Designing a minibinder against GTP pyrophosphokinase

The target is GTP pyrophosphokinase from Gammaproteobacteria.

Target sequence: MKMNEWLTRALAVAIEAHEGQLDKGGYPYILHPLRMMHEARTMPLKIVALLHDVLEESEYTVTKLREKGFPEEILDAVVAITRESEENYEDYIVRVSQNELAREVKLTDLRDNLNLARLRKLDQADIQRIERYHRALQYLTTL

Starting binder sequence: MSRAERAEAYRRLLRELIEALERLERQVDRMASRSPRRARDPEYRRHKRELRLALAYVRYLAREADRQ

All structures and binding outcomes here are computed predictions, and none has been measured.

1. Problem: What is the expected effect of the binder swaps Y10F, L17F and Y57A on binding? Solution: They are expected to diminish it greatly relative to the parent, meaning the best design so far, here the starting binder. In the parent, Tyr10 rests on target Glu5, Tyr57 on target Leu7, and Leu17 against target Thr8, Leu11 and Ala12. The new design has no reliable pose. Phenylalanine may be too bulky against that target helix, but the swaps cannot be judged separately. The parent stays.

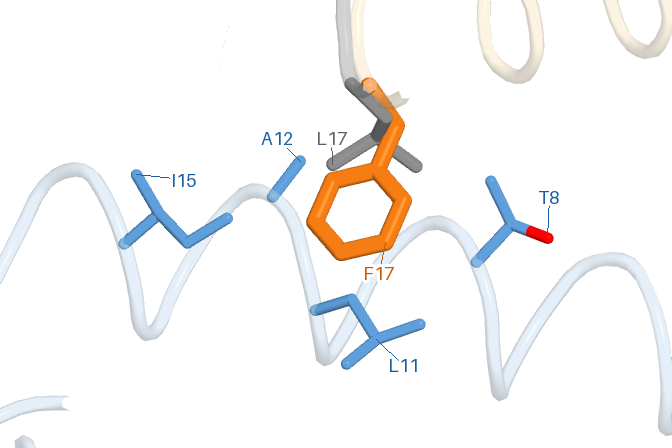
L17F beside target Thr8, Leu11, Ala12 and Ile15, with the old side chain gray, the new one orange and target residues blue. Throughout, dashed lines are the polar contacts of just the one model drawn; some don't hold up in repeat predictions, and the text doesn't count them.

2. Problem: Is the design with A20M, E43Y and Y57I expected to keep, gain or lose binding? Solution: It is predicted to lose a great deal, and is dropped. Binder Met20 touches target Ile15 as alanine does. Binder Tyr43 retains the contact with target Arg118, reaches Ala117 and hydrogen-bonds to Asn115, while binder Ile57 only grazes target Leu7 and His38. These contacts do not explain so large a loss, and they show that added contacts need not mean a better design.

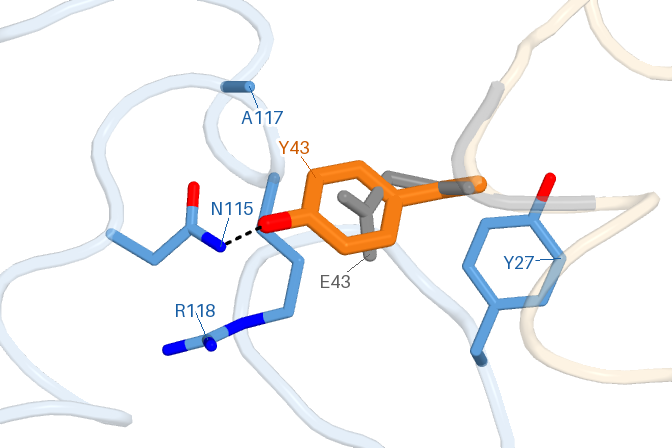
E43Y with target Tyr27, Asn115, Ala117 and Arg118.

3. Problem: Do L17K, L53M and A54Y weaken or strengthen the binder's grip? Solution: They weaken the predicted grip severely, so the parent stands. No trustworthy pose emerges. Binder Lys17 would bring a charge against nonpolar target Leu11 and Ala12, and binder Tyr54 would put a large ring where alanine fits against target Leu34. Either seems more disruptive than replacing binder Leu53, which only brushes target His38.

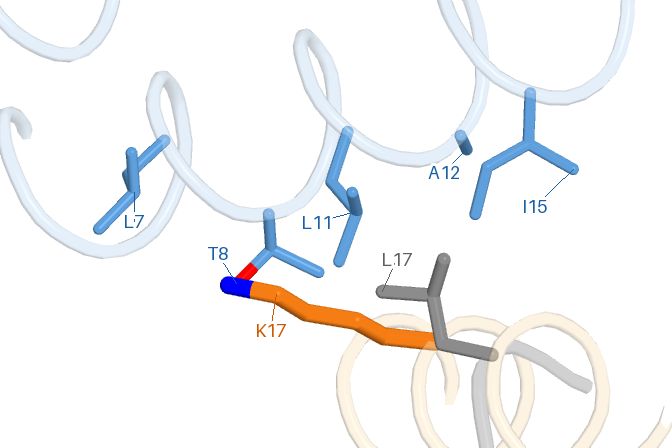
L17K with target Leu7, Thr8, Leu11, Ala12 and Ile15.

4. Problem: Is a design with D41A, L51D and Y57S one I would regret ordering? Solution: Probably, since predicted binding gets much worse, and the swaps are discarded. Binder Leu51 lies against target Leu31 and Leu34; aspartate gives up Leu34 and forms a salt bridge with target Arg35. Binder Ser57 trades target Leu7 for a hydrogen bond to His38, and binder Ala41 makes no lasting contact. The new polar pairings may not repay the lost hydrophobic packing.

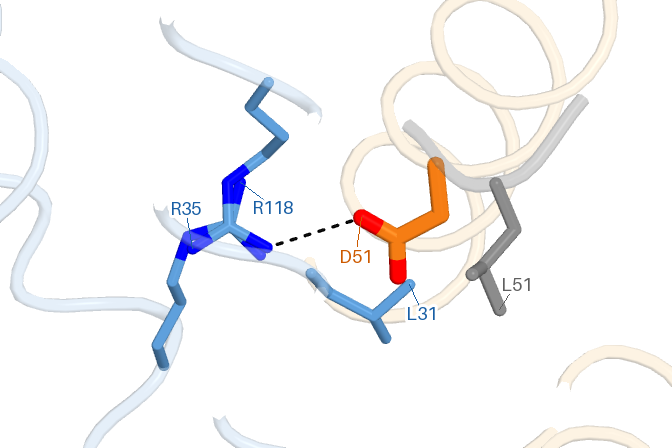
L51D with target Leu31, Arg35 and Arg118, the old binder laid onto the new pose.

5. Problem: Following L13I, L14A and A54E, how does the binder compare with the parent? Solution: It is predicted to bind far worse, and is set aside. The parent's Leu13 and Leu14 both cover target Thr8, and its Ala54 meets target Leu34. The new design cannot be placed with confidence. Plausibly, shortening binder residue 14 removes packing, while glutamate at 54 forces a charge against a hydrophobic side chain.

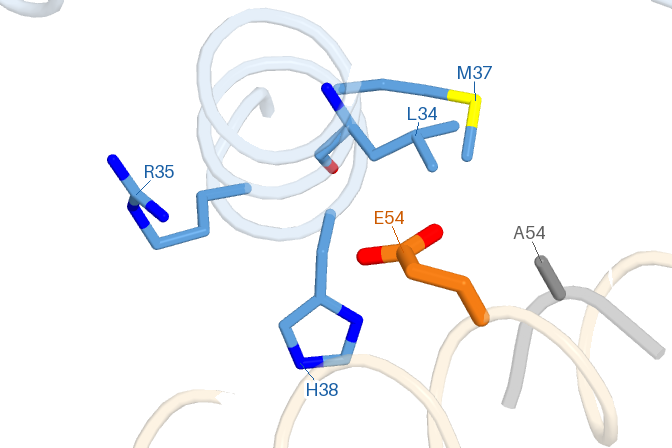
A54E with target Leu34, Arg35, Met37 and His38.

6. Problem: In short, what should M31E, R46E and H47I do to binding? Solution: They are expected to diminish it sharply, and none is kept. In the parent, Met31 and His47 both touch target Tyr27, His47 also meets target Leu31, and Arg46 pairs with target Glu39. The swaps may disturb the fit around the target's tyrosine ring, but without a dependable pose the cause remains open.

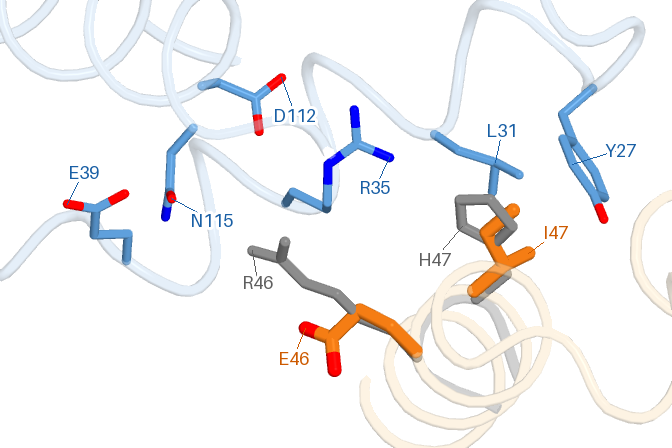
H47I and R46E with target Tyr27, Leu31, Arg35, Glu39, Asp112 and Asn115.

7. Problem: With L13I, Y44I and H47F, is the binder likely to keep, gain or lose binding? Solution: A heavy loss is predicted, so the parent remains. Again the pose is uncertain. The parent's Leu13 contacts target Thr8, and its Tyr44 skims target Tyr27. As in design 6, binder His47 becomes nonpolar, which hints that its site beside target Tyr27 and Leu31 prefers a polar group. However, L13I also appears in design 5 and could contribute.

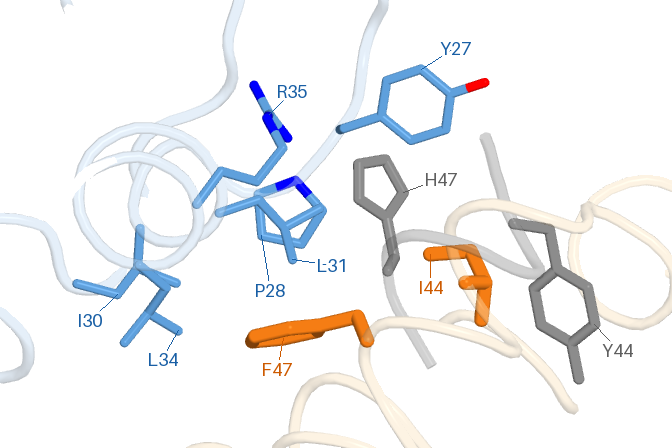
H47F and Y44I with target Tyr27, Pro28, Ile30, Leu31, Leu34 and Arg35.

8. Problem: Do L17W, D41W and A54L tighten or loosen the hold on the target? Solution: They loosen the modelled hold greatly, and are left behind. There is no credible pose to inspect. Binder Leu17 and Ala54 both sit directly against target helices, so enlarging them may push the proteins apart. Binder Asp41, in a loop, hardly reaches target Tyr27, and the effect of tryptophan there is unclear.

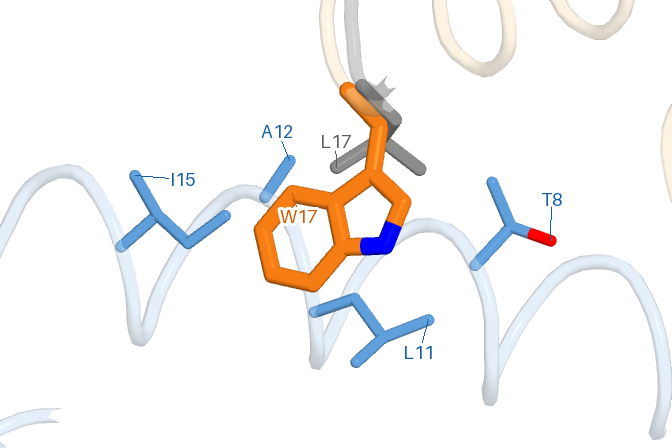
L17W with target Thr8, Leu11, Ala12 and Ile15.

9. Problem: As far as binding goes, would I regret ordering Y10M, E50T and A54T? Solution: No, predicted binding improves, and this design becomes the parent. Binder Met10 keeps target Glu5 and adds Thr8. Binder Thr50 gives up glutamate's hydrogen bond to target His38 but lies against Leu34 as well as Arg35. Binder Thr54 now hydrogen-bonds to target His38 while still touching Leu34. Threonine, compact and carrying both a methyl and a hydroxyl, seems suited to this partly polar patch, though no single swap can take the credit.

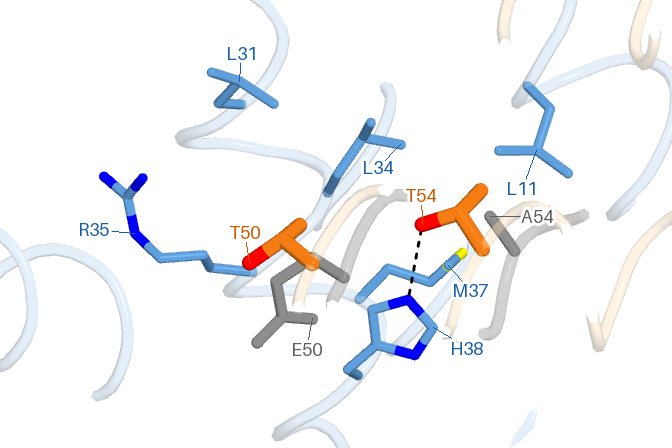
E50T and A54T with target Leu11, Leu31, Leu34, Arg35, Met37 and His38.

10. Problem: After L17H, V28N and R46W, how does binding compare with the new parent's? Solution: It is predicted to be far worse, and the parent is unchanged. No convincing pose is found. Polar groups replace binder Leu17, which faces target Leu11 and Ala12, and binder Val28, which rests on target Tyr27 and Pro28. Tryptophan also cannot make binder Arg46's salt bridge, now with target Asp112. Polarity at the two hydrophobic contacts is a plausible cause.

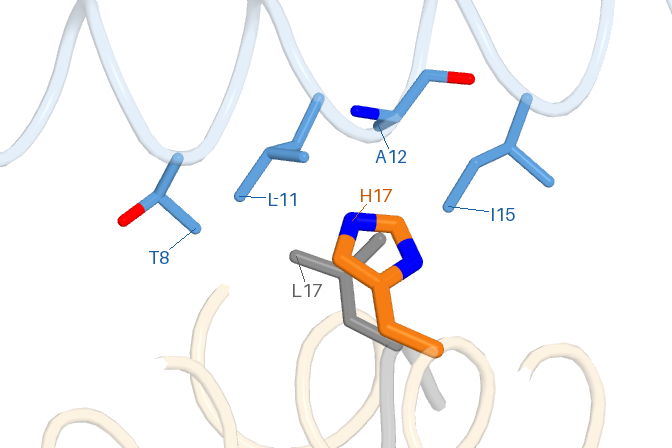
L17H with target Thr8, Leu11, Ala12 and Ile15.

11. Problem: What effect on binding is expected from L17V, D41E and H47N? Solution: They are expected to enhance it, and all three pass into the parent. Binder Val17 lets go of target Thr8 but keeps Leu11 and Ala12, and binder Ala20 regains contact with target Ile15, perhaps because valine lets the helices settle closer. Binder Glu41, longer than aspartate, hydrogen-bonds to target Tyr27. Binder Asn47 preserves histidine's packing with target Tyr27 and Leu31 and its hydrogen bond to Arg35. The gain belongs to the set.

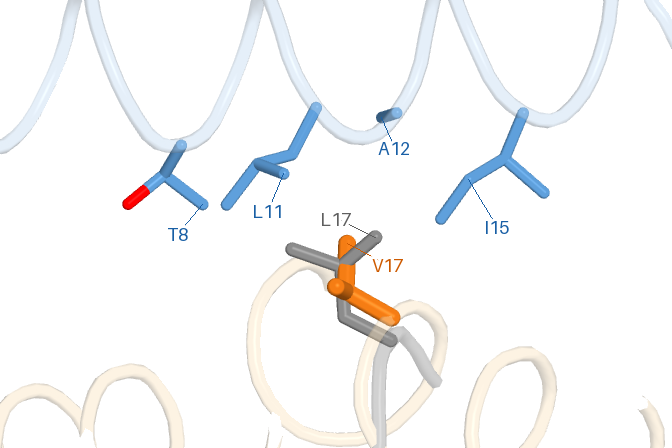
L17V with target Thr8, Leu11, Ala12 and Ile15.

12. Problem: Should the design with V17F, R37W and N47I keep, gain or lose binding? Solution: It is predicted to lose by a wide margin, and is not adopted. Binder Phe17 reaches target Thr8 and Ile15 in addition to Leu11 and Ala12, yet binder Ala20 and Leu21 both come off target Ile15, as though the ring were a wedge. Binder Ile47 retains its packing but loses the hydrogen bond to target Arg35, and binder Trp37 leaves target Arg120. Bulk at 17 and lost polarity at 47 both fit the earlier results.

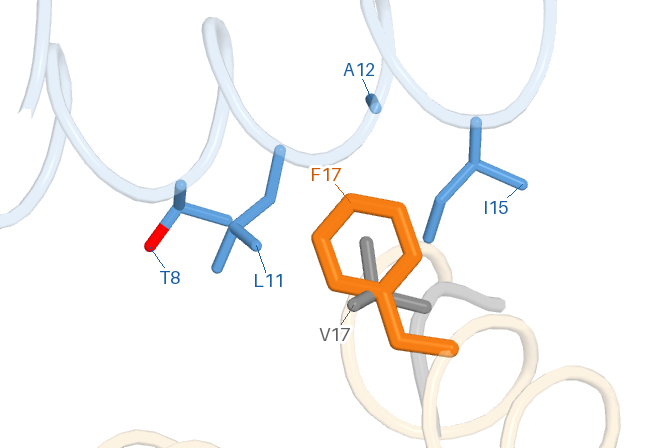
V17F with target Thr8, Leu11, Ala12 and Ile15.

13. Problem: Do M10L, E43K and Y44M weaken or strengthen the grip? Solution: Neither, as the predicted grip is essentially unchanged, and the parent stays. Binder Leu10 covers target Glu5 and Thr8 as methionine does. Binder Lys43 exchanges salt bridges with target Arg35 and Arg118 for one with Asp23, so this mixed patch apparently offers a partner to either charge. Binder Met44 keeps the backbone hydrogen bond to target Tyr27 and adds packing there.

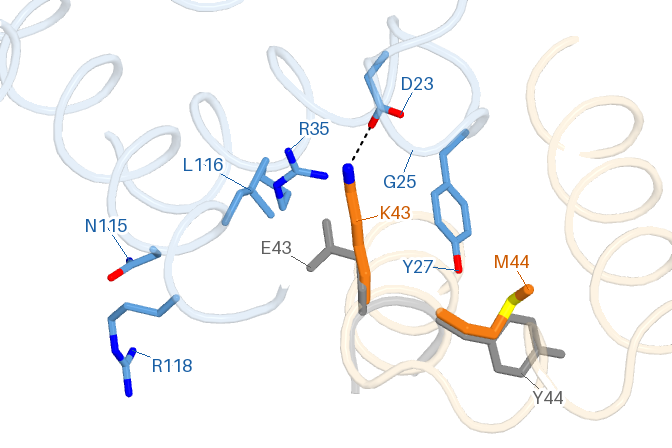
E43K and Y44M with target Asp23, Gly25, Tyr27, Arg35, Asn115, Leu116 and Arg118.

14. Problem: Would ordering R37T, L51F and L61V be a cause for regret? Solution: Not really, since predicted binding is about the same, though the swaps are not carried forward. Binder Phe51 sits on target Leu31 as leucine does, preserving the hydrophobic character that aspartate removes in design 4. Binder Thr37 loses target Arg120 and binder Val61 loses target Asn4, suggesting that these outlying contacts contribute little.

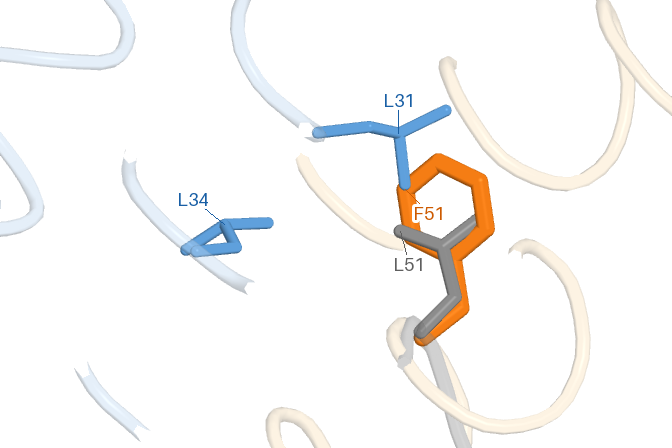
L51F with target Leu31 and Leu34.

15. Problem: Following L14Y, R37D and T50Q, how does the binder stand against the parent? Solution: It is predicted to bind worse, and is dropped. Binder Gln50 touches target Arg35 but misses Leu34. Binder Tyr14 still meets target Thr8, while nearby binder Met10 and Leu13 lose target Thr8 and Ala12, respectively. Binder Asp37 finds no stable partner, despite a charge that could attract target Arg120. The larger side chains at 14 and 50 may spoil the close fit.

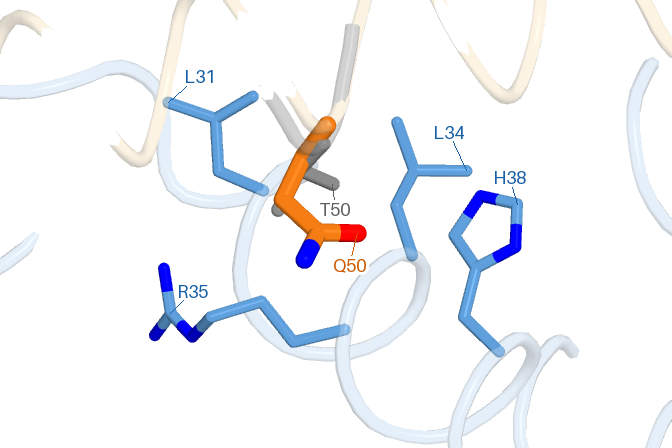
T50Q with target Leu31, Leu34, Arg35 and His38.

16. Problem: Briefly, how are M10W, R38I and R46E expected to affect binding? Solution: They are expected to have little effect, so the parent is retained. Binder Trp10 keeps target Glu5 and Thr8. Binder Ile38 loses arginine's hydrogen bond to the backbone of target Gly25 and scarcely reaches Tyr27. Binder Glu46 forms a salt bridge with target Arg118, replacing arginine's with Asp112. As at binder position 43, either charge seems able to find a partner.

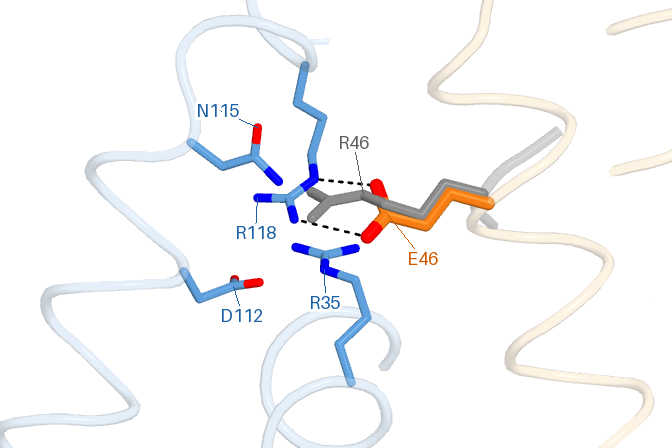
R46E with target Arg35, Asp112, Asn115 and Arg118.

17. Problem: Is binding likely to be kept, gained or lost with Q27R, R38L and R46E? Solution: It is predicted to be kept, and the parent stands. Binder Glu46 again pairs with target Arg118, although it lies near the like-charged Asp112. Binder Arg27 has only a glancing contact with target Pro28, as does binder Leu38 with target Tyr27. With R46E tolerated twice, suspicion in design 6 shifts toward M31E and H47I, allowing for the different parent.

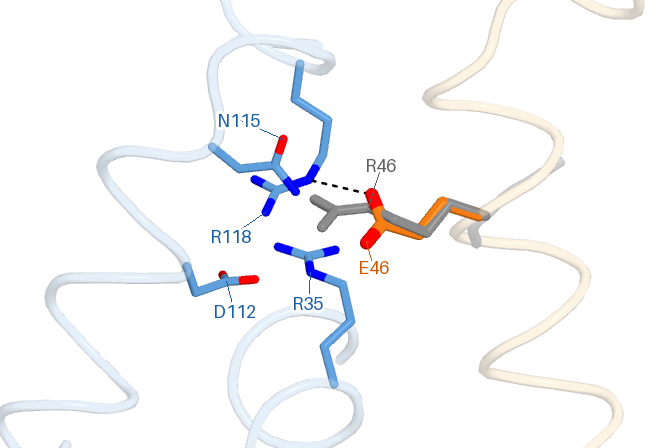
R46E beside target Arg35, Asp112, Asn115 and Arg118.

18. Problem: Do R6K, Y44H and Y57I make the grip weaker or stronger? Solution: Neither, as the computed grip is about level, and the parent remains. Binder Lys6 loses the salt bridge to target Glu5, binder His44 packs against and hydrogen-bonds to target Tyr27, and binder Ile57 largely withdraws from target Leu7. Since Y57I is tolerated here, the loss in design 2 may owe more to A20M or E43Y, although the parents differ.

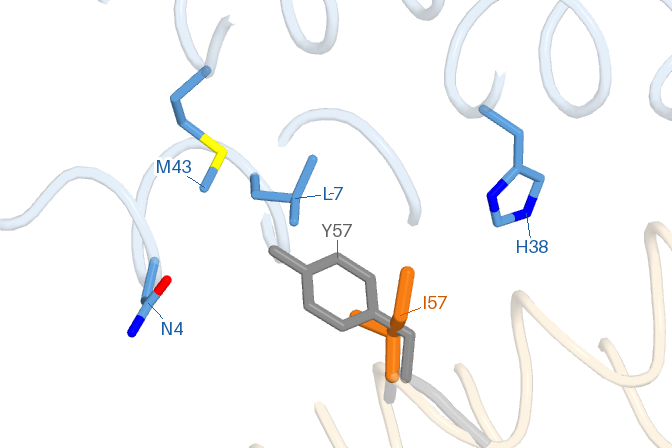
Y57I with target Asn4, Leu7, His38 and Met43.

The best design overall is design 11, which carries Y10M, L17V, D41E, H47N, E50T and A54T. It is predicted to bind better than the starting binder, and its interface is modelled with confidence.

Final binder sequence: MSRAERAEAMRRLLREVIEALERLERQVDRMASRSPRRAREPEYRRNKRTLRLTLAYVRYLAREADRQ

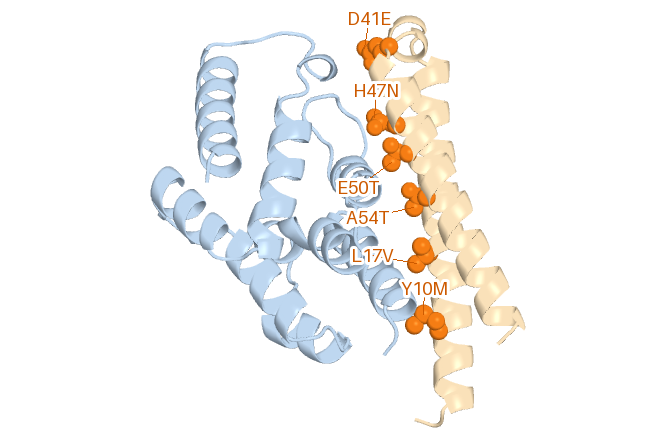
The whole final complex, with the target pale blue, the binder pale orange and side chains that differ from the start as orange spheres.

The predictions favor a compact hydrophobic face on the binder's first helix. Val17 fits against target Leu11 and Ala12, flanked by binder Leu13 and Leu14 on target Thr8 and binder Ala20 and Leu21 on target Ile15. Further along, binder Leu24, Val28 and Met31 cover the target's Tyr27 and Pro28 loop, where binder Glu41 adds a hydrogen bond.

On the binder's third helix, they favor modest polar side chains around a hydrophobic one: Asn47 bonding to target Arg35, Thr50 against target Leu34, Thr54 bonding to target His38, and leucine or phenylalanine at 51 on target Leu31. Binder positions 43 and 46 accept either charge, and 6, 10, 37, 38, 44, 57 and 61 each tolerate at least one alternative.

Because the swaps always come in groups, what to avoid is an inference. In the binder, the predictions disfavor rings or a charge at 17, nonpolar replacements at 47, aspartate at 51, and large or charged side chains at 54.